# Substitutions in a nanobody designed against a Deinococcus TY-Chap domain protein

The target was a TY-Chap central domain-containing protein from Deinococcus.

Target sequence: MTQPSSPLVEKYAAILTEEGYTATVDSEGDLYFRVEGGHYFLRVNEDDTLSFILLYPNFYGIKSDADRRRALEVASEVNTRVKLVKVFVANNDTQASVEVLLANESDFRTVFARALGQLRAGVTRFREIVRERAEWPHNVLKA

Starting nanobody (the binder), numbered sequentially: EVQLVESGGGVVQPGGSLRLSCVASRIGSNMIIMAWYRQTPGNQRDWLATIFLDGFTKYADSVKGRFTVSRDNAKNTVYLQMNSLRPEDTALYYCRDKIHGYWGQGTLVTVSS

Folding the sequences together gives this model.
Amino acid sequence: MTQPSSPLVEKYAAILTEEGYTATVDSEGDLYFRVEGGHYFLRVNEDDTLSFILLYPNFYGIKSDADRRRALEVASEVNTRVKLVKVFVANNDTQASVEVLLANESDFRTVFARALGQLRAGVTRFREIVRERAEWPHNVLKA
Amino acid sequence: EVQLVESGGGVVQPGGSLRLSCVASRIGSNMIIMAWYRQTPGNQRDWLATIFLDGFTKYADSVKGRFTVSRDNAKNTVYLQMNSLRPEDTALYYCRDKIHGYWGQGTLVTVSS
């Protein structure tokens, strides 16, 4: 059954479409969009319209407990080094988010691309570090 | 593989209450975005409520004020508290992991006098 989406969600979906993103509002009123194979959510709280959240769930697959422990360490490192983005590990899955406060709703268009850029930078950095540590084959000895 | 298991369904009188539970496998579901649906024979599944990892919730207009979704991350469980139940709430209730697309098997709620 289709649930009517909020006017603000529809407004932001239209802006994303104008900016060239493949944006969809589903029957539950959730706004998705895609960028270079990534599947993102944009969440709006109708009780707090001067904010939005970008979510990138499931951006890295965790295959073992050792992999999970490594991912947790890398998430902490990325959160220290990369602006704005928060990277989480939940069970065997990963999420990155950026939470934005707006002075005005009209600022959404001007801040969206920068916010997405920071989220994607965090995910990229996470993947680089995890790959380096998973593929590092030797313990370097010091003389 | 991931399994979602609903429980707590049963028979209740109009005006009564029930709490449904959905336990997710820790191996297969991270419960990032979890939702509840219901279905009557011959109809589509109707969305009821969604809960996000951080506790943010959304509700269908048909259940706002009567149903409350909540989560206990330590138990890997999502709940649906249903109050002021009506005969039209009679349905099979499902939880869903919206990220992976998994559905539970459902738990039956019957509201009748």

All structures and binding outcomes below were predicted computationally, and none was measured.

## Trial 1: I32L and L53M

In the starting design, the first baseline, CDR1 residue I32 lay against target P57 and D93, while CDR2 residue L53 grazed target F88 and Q95. The variant was predicted to bind far worse. It could not be placed reliably on the target, so neither substitution could be singled out.

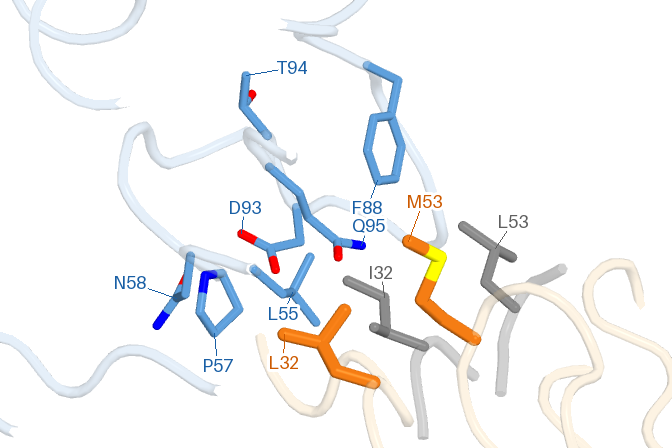
I32L and L53M near target P57, F88, D93 and Q95, with old side chains gray, new ones orange and target residues blue. Here and below, any dashes link polar atoms that lie close in one sampled model; the description keeps to bonds found in a majority of the models.

## Trial 2: N30D and F56Y

N30 in CDR1 hydrogen-bonded to target D93, and F56 in CDR2 rested on target R43 and N45. Together, the substitutions were expected to enhance affinity, and the variant became the baseline. Y56 kept both contacts and added a hydrogen bond to the backbone of target E46. This bond may have outweighed the like charge that binder D30 brought close to target D93.

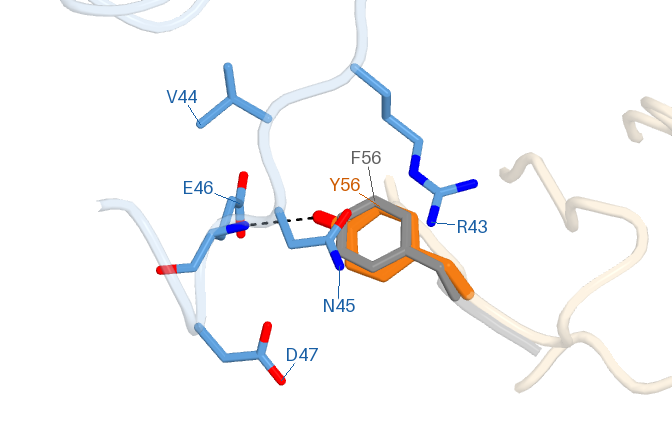
F56Y beside target R43, N45 and E46.

## Trial 3: I32V and R96Y

I32 contacted target P57, A90 and Q95, while R96 in CDR3 only brushed target E28. Predicted binding worsened. V32 touched target P57, N58 and D93, and Y96 remained peripheral. The contacts offered no clear explanation.

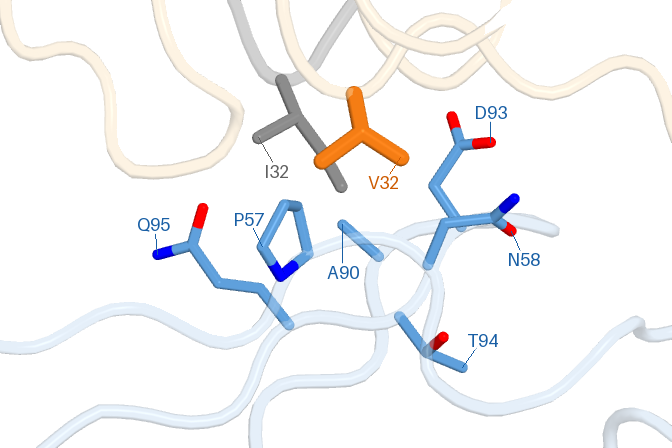
I32V near target P57, N58, A90, D93 and Q95.

## Trial 4: H100N

H100 in CDR3 made marginal contact with target N58 and D93. Expected affinity was essentially unchanged, and the baseline was retained. N100 only skimmed target N58, suggesting that this position contributed little.

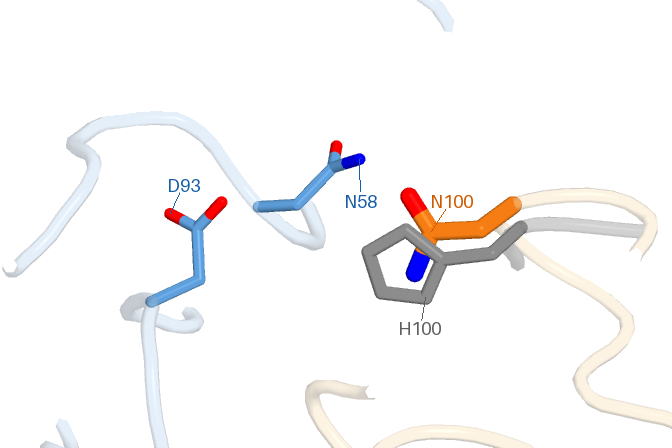
H100N beside target N58 and D93.

## Trial 5: D30S, I32A and L53F

Binder D30 lay against target A90 and the like-charged D93. I32 contacted target P57, A90 and Q95, and L53 grazed A90 and Q95. This combination was predicted to bind better and became the baseline.

S30 hydrogen-bonded to target D93, F53 settled against target L55 and F88, and A32 made only light contact. Framework residue N73 also gained a backbone hydrogen bond to target N91. Relieved repulsion and fuller hydrophobic packing were both plausible causes, but their effects were not separated.

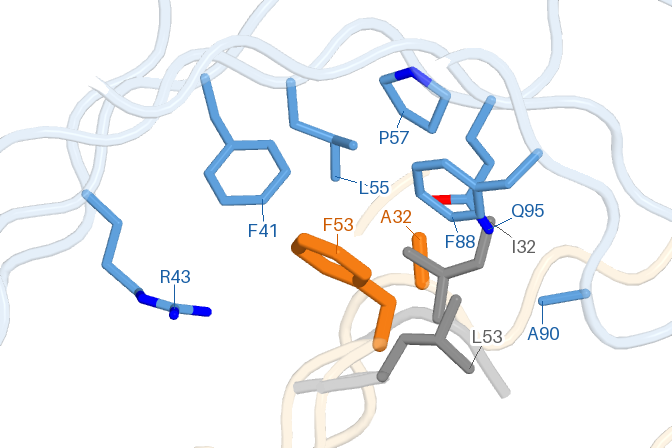
L53F and I32A near target L55, P57, F88 and Q95.

## Trial 6: R26Y

R26 in CDR1 formed a salt bridge with target D65 and a backbone hydrogen bond to target N92. The variant was predicted to bind about as well as the baseline and was not adopted. Y26 found no stable contact and S30 lost its hydrogen bond, but a new backbone bond between binder S29 and target N92 may have compensated.

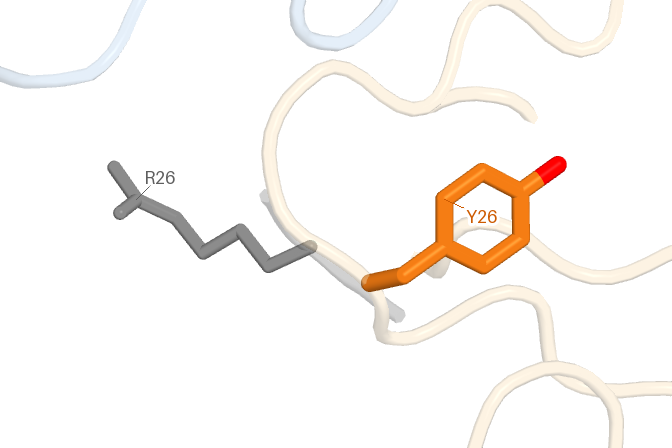
R26Y with the old binder laid onto the new pose, and no target residue close enough to be drawn.

## Trial 7: I27P, Y56I and I99V

I27 in CDR1 brushed target K63, Y56 engaged target R43, N45 and E46, and I99 in CDR3 rested on target P57. The substitutions were expected to reduce affinity. P27 lay against target K63 and V99 touched target F41 and P57, but I56 retained only R43. Loss of the tyrosine's other contacts was the likeliest cause.

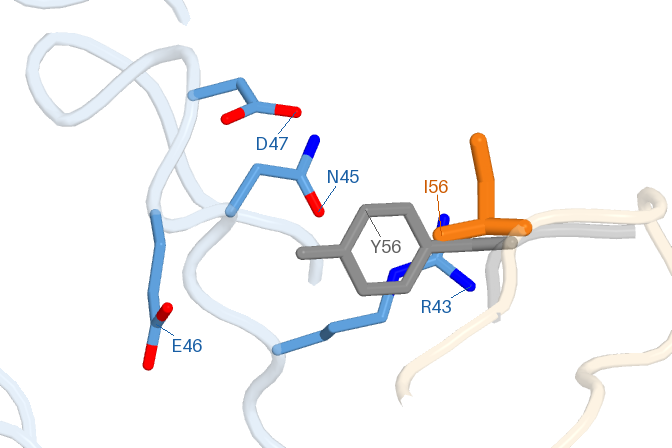
Y56I near target R43, N45 and E46.

## Trial 8: F52I and F53P

In CDR2, F52 lay against target R43, and F53 covered target L55 and F88. Predicted affinity fell sharply, and no dependable binding arrangement emerged. Removing both rings probably cost packing, and proline may also have distorted the loop.

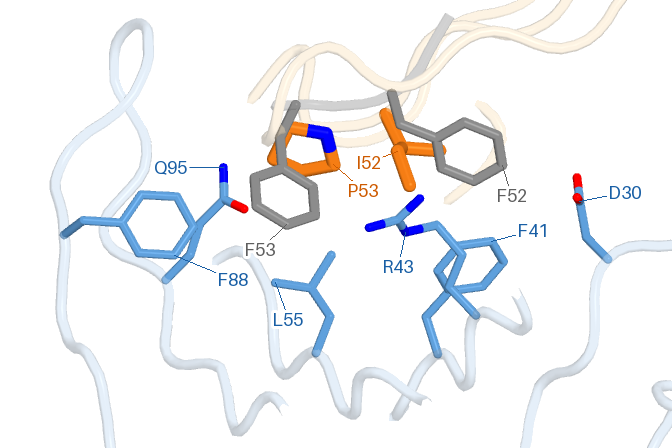
F52I and F53P near target R43, L55 and F88.

## Trial 9: D54F

D54 in CDR2 formed a salt bridge with target R43. Its replacement was expected to reduce affinity greatly. F54 reached target F88, but the salt bridge was gone, and Y56 exchanged its contacts with target R43, N45 and E46 for one with target I53. The aspartate therefore appeared to position the loop as well as pair with the arginine.

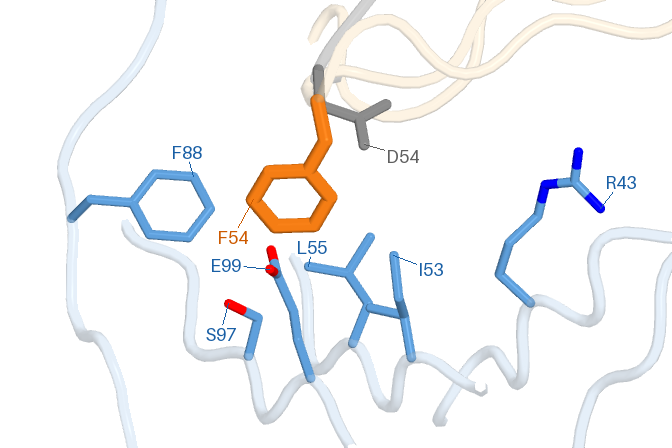
D54F near target R43, I53 and F88.

## Trial 10: I33T and K98R

I33 in CDR1 rested on target F41, and K98 in CDR3 formed salt bridges with target D26, E28 and D30. The variant was predicted to bind much worse. R98 preserved the salt bridges, whereas T33 made no lasting contact and binder N73 lost target N91. A smaller, polar residue probably suited F41 poorly, although the bulkier arginine may have contributed.

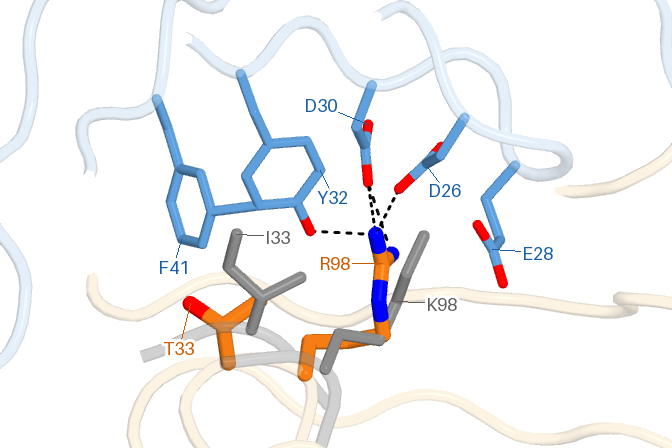
K98R and I33T near target D26, E28, D30 and F41.

## Trial 11: Y56T

Y56 lay across target R43 and N45 and hydrogen-bonded to the backbone of target E46. Threonine was expected to reduce affinity. T56 hydrogen-bonded to R43, but the tyrosine's contacts and the binder's D54 salt bridge disappeared. A short side chain apparently could not replace the ring's surface and reach.

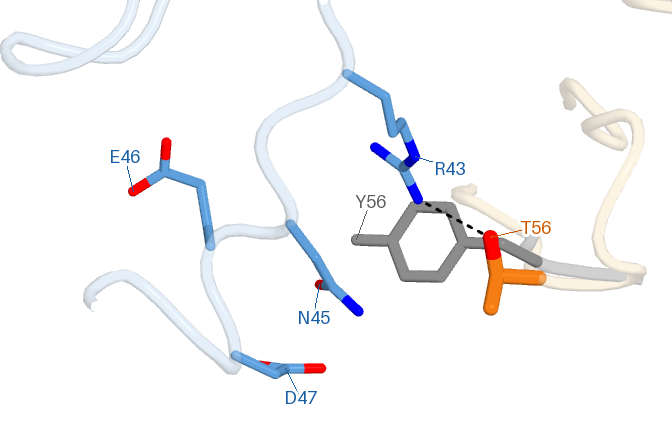
Y56T near target R43, N45 and E46.

## Trial 12: F52G and F53Y

F52 contacted target R43, and F53 contacted target L55 and F88. A large drop in affinity was predicted. G52 scarcely reached R43, Y53 had no persistent contact, and Y56 lost its bond to target E46. Glycine may have loosened the loop, or the added hydroxyl may have fitted the hydrophobic patch poorly.

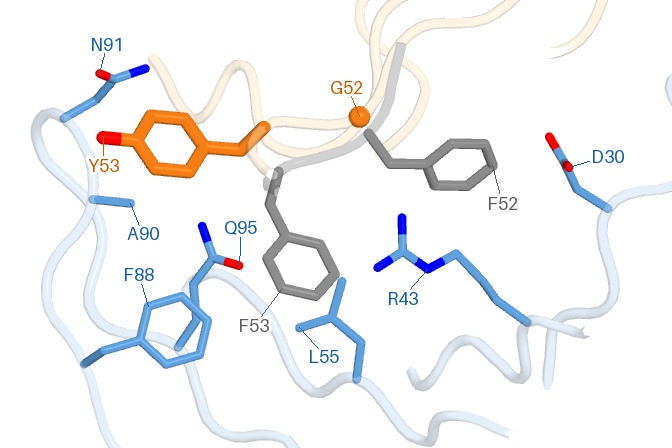
F52G and F53Y near target R43, L55 and F88.

## Trial 13: F52A, Y56K and Y59R

F52 and Y56 both lay against target R43, with Y56 also engaging N45 and E46, while Y59 in CDR2 grazed target Q3. This variant was predicted to bind far worse, and its placement was uncertain. Losing two rings around R43 while introducing a positive charge nearby was a plausible cause.

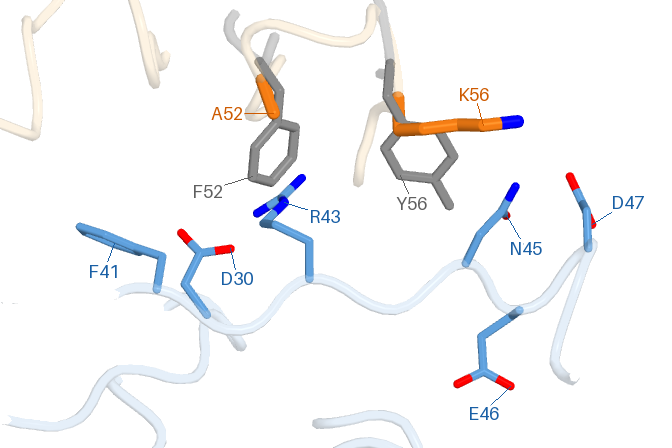
Y56K and F52A near target R43, N45 and E46.

## Trial 14: A32I, F52W and K98G

A32 lightly touched target L55, P57 and Q95, F52 contacted target R43, and K98 paired with target D26, E28 and D30. Expected affinity was greatly reduced, and no credible complex was obtained. Glycine could not supply the lysine's salt bridges, and the larger residues at 32 and 52 may have crowded the interface.

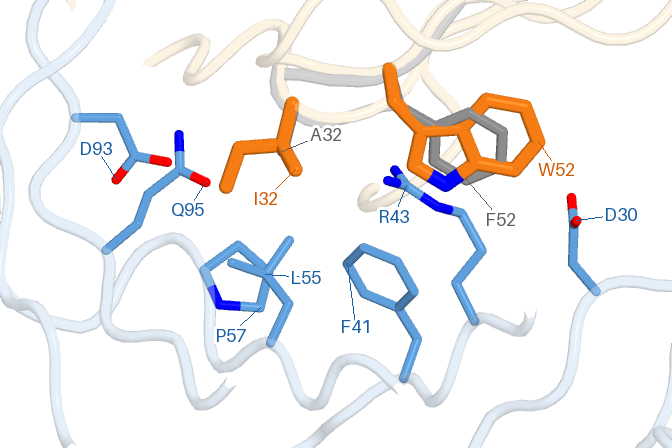
F52W and A32I near target R43, L55 and P57, with the variant laid onto the earlier design's pose.

## Trial 15: I99V

I99 rested on target P57. Valine, this time introduced alone, was expected to enhance affinity, and the variant became the baseline. V99 kept the P57 contact and gained none, so the contacts did not explain the improvement. The result did suggest that the loss in trial 7 came from the other substitutions.

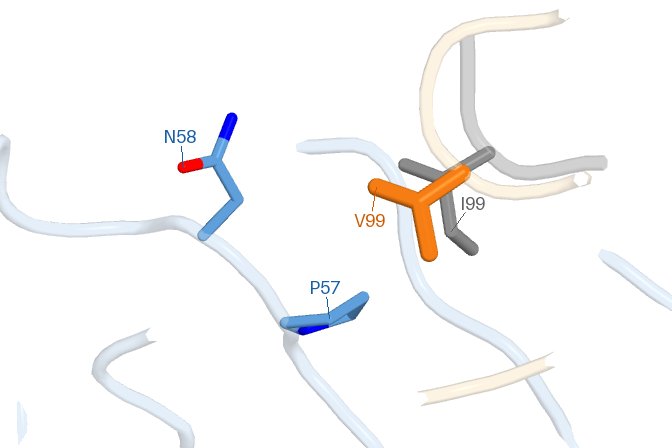
I99V beside target P57 and N58.

## Trial 16: Y56F and V99I

Y56 engaged target R43, N45 and the E46 backbone, and V99 touched target P57. The double reversion was predicted to bind much worse. Both new residues kept their packing partners, but the E46 hydrogen bond vanished, as did the contact between binder I27 and target K63. The decline exceeded the gain in trial 15, implying that the tyrosine hydroxyl mattered.

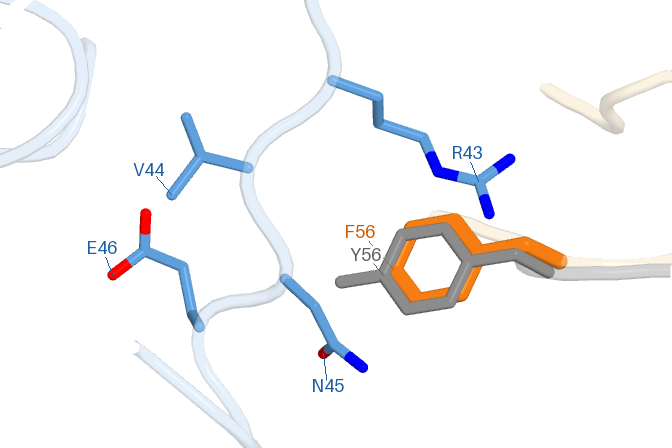
Y56F near target R43, N45 and E46.

## Trial 17: S30K, Y56T and K98Y

S30 hydrogen-bonded to target D93, Y56 engaged target R43, N45 and E46, and K98 bridged target D26, E28 and D30. Predicted binding deteriorated severely, leaving no trustworthy pose. Y56T had already been unfavorable alone, and removing the positive charge from the acidic cluster probably compounded the loss.

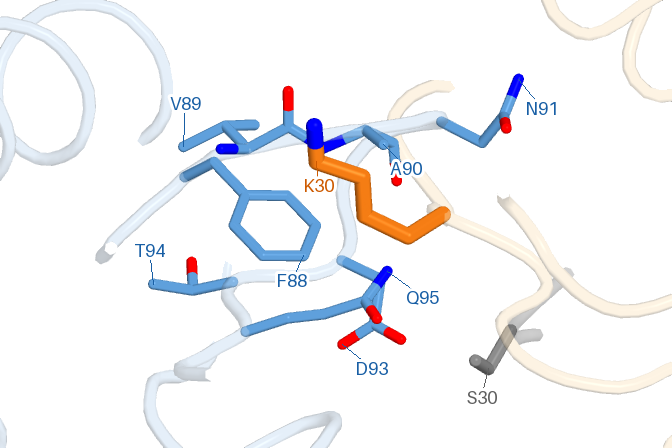
S30K near target N91 and D93, with the variant laid onto the earlier design's pose.

## Trial 18: F53T, Y56H and V99I

F53 covered target L55 and F88, Y56 engaged target R43, N45 and E46, and V99 touched target P57. These substitutions were expected to reduce affinity substantially. T53 hydrogen-bonded to target Q95 instead of covering the hydrophobic patch, H56 kept R43 and N45 but missed E46, and I99 contacted target F41 and P57. The new contacts apparently did not make up for those lost.

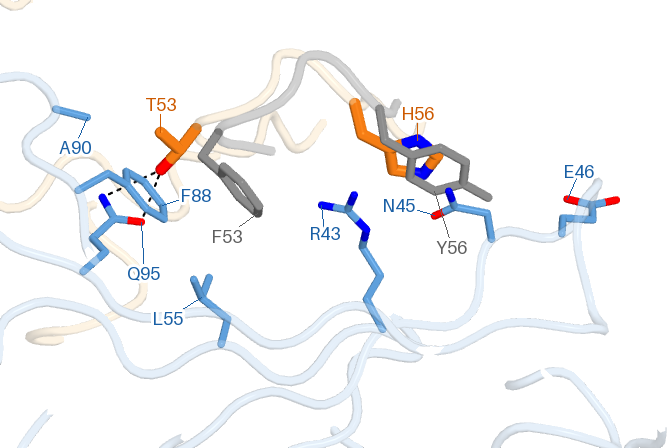
F53T and Y56H near target R43, N45, L55, F88 and Q95.

## Final design

The best design came from trial 15 and carried N30S, I32A, L53F, F56Y and I99V. It was predicted to bind far better than the starting nanobody, with a confidently modelled interface.

Final sequence: EVQLVESGGGVVQPGGSLRLSCVASRIGSSMAIMAWYRQTPGNQRDWLATIFFDGYTKYADSVKGRFTVSRDNAKNTVYLQMNSLRPEDTALYYCRDKVHGYWGQGTLVTVSS

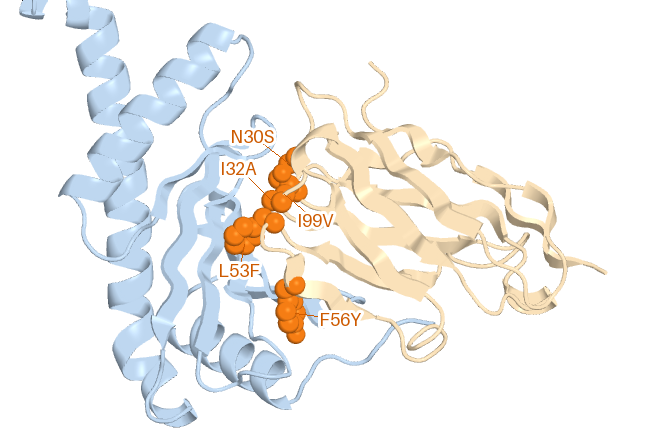
The final complex, with the target pale blue, the binder pale orange and side chains that differ from the start as orange spheres.

## What the predictions favor

The clearest preferences lay in CDR2, around target R43. Single substitutions supported an aspartate at binder position 54 for the salt bridge and a tyrosine at 56, whose ring covered target R43 and N45 and whose hydroxyl could reach the E46 backbone. Phenylalanines at 52, against R43, and at 53, against target L55 and F88, were also favored, although these positions changed only in combinations.

The target's acidic D26, E28 and D30 were met by binder K98 and K58, with framework Y37 and W47 also contacting E28. Valine was preferred to isoleucine at binder position 99, beside target P57. With less certainty, the predictions favored a hydrophobic residue at 33 against target F41, a small one at 32, and a neutral hydrogen-bonding residue at 30 beside target D93. Binder positions 26 and 100 each tolerated the one substitution tried.

Changes to avoid, according to the predictions, were replacing binder D54 or Y56, removing the rings at 52 and 53, and stripping the positive charge from position 98.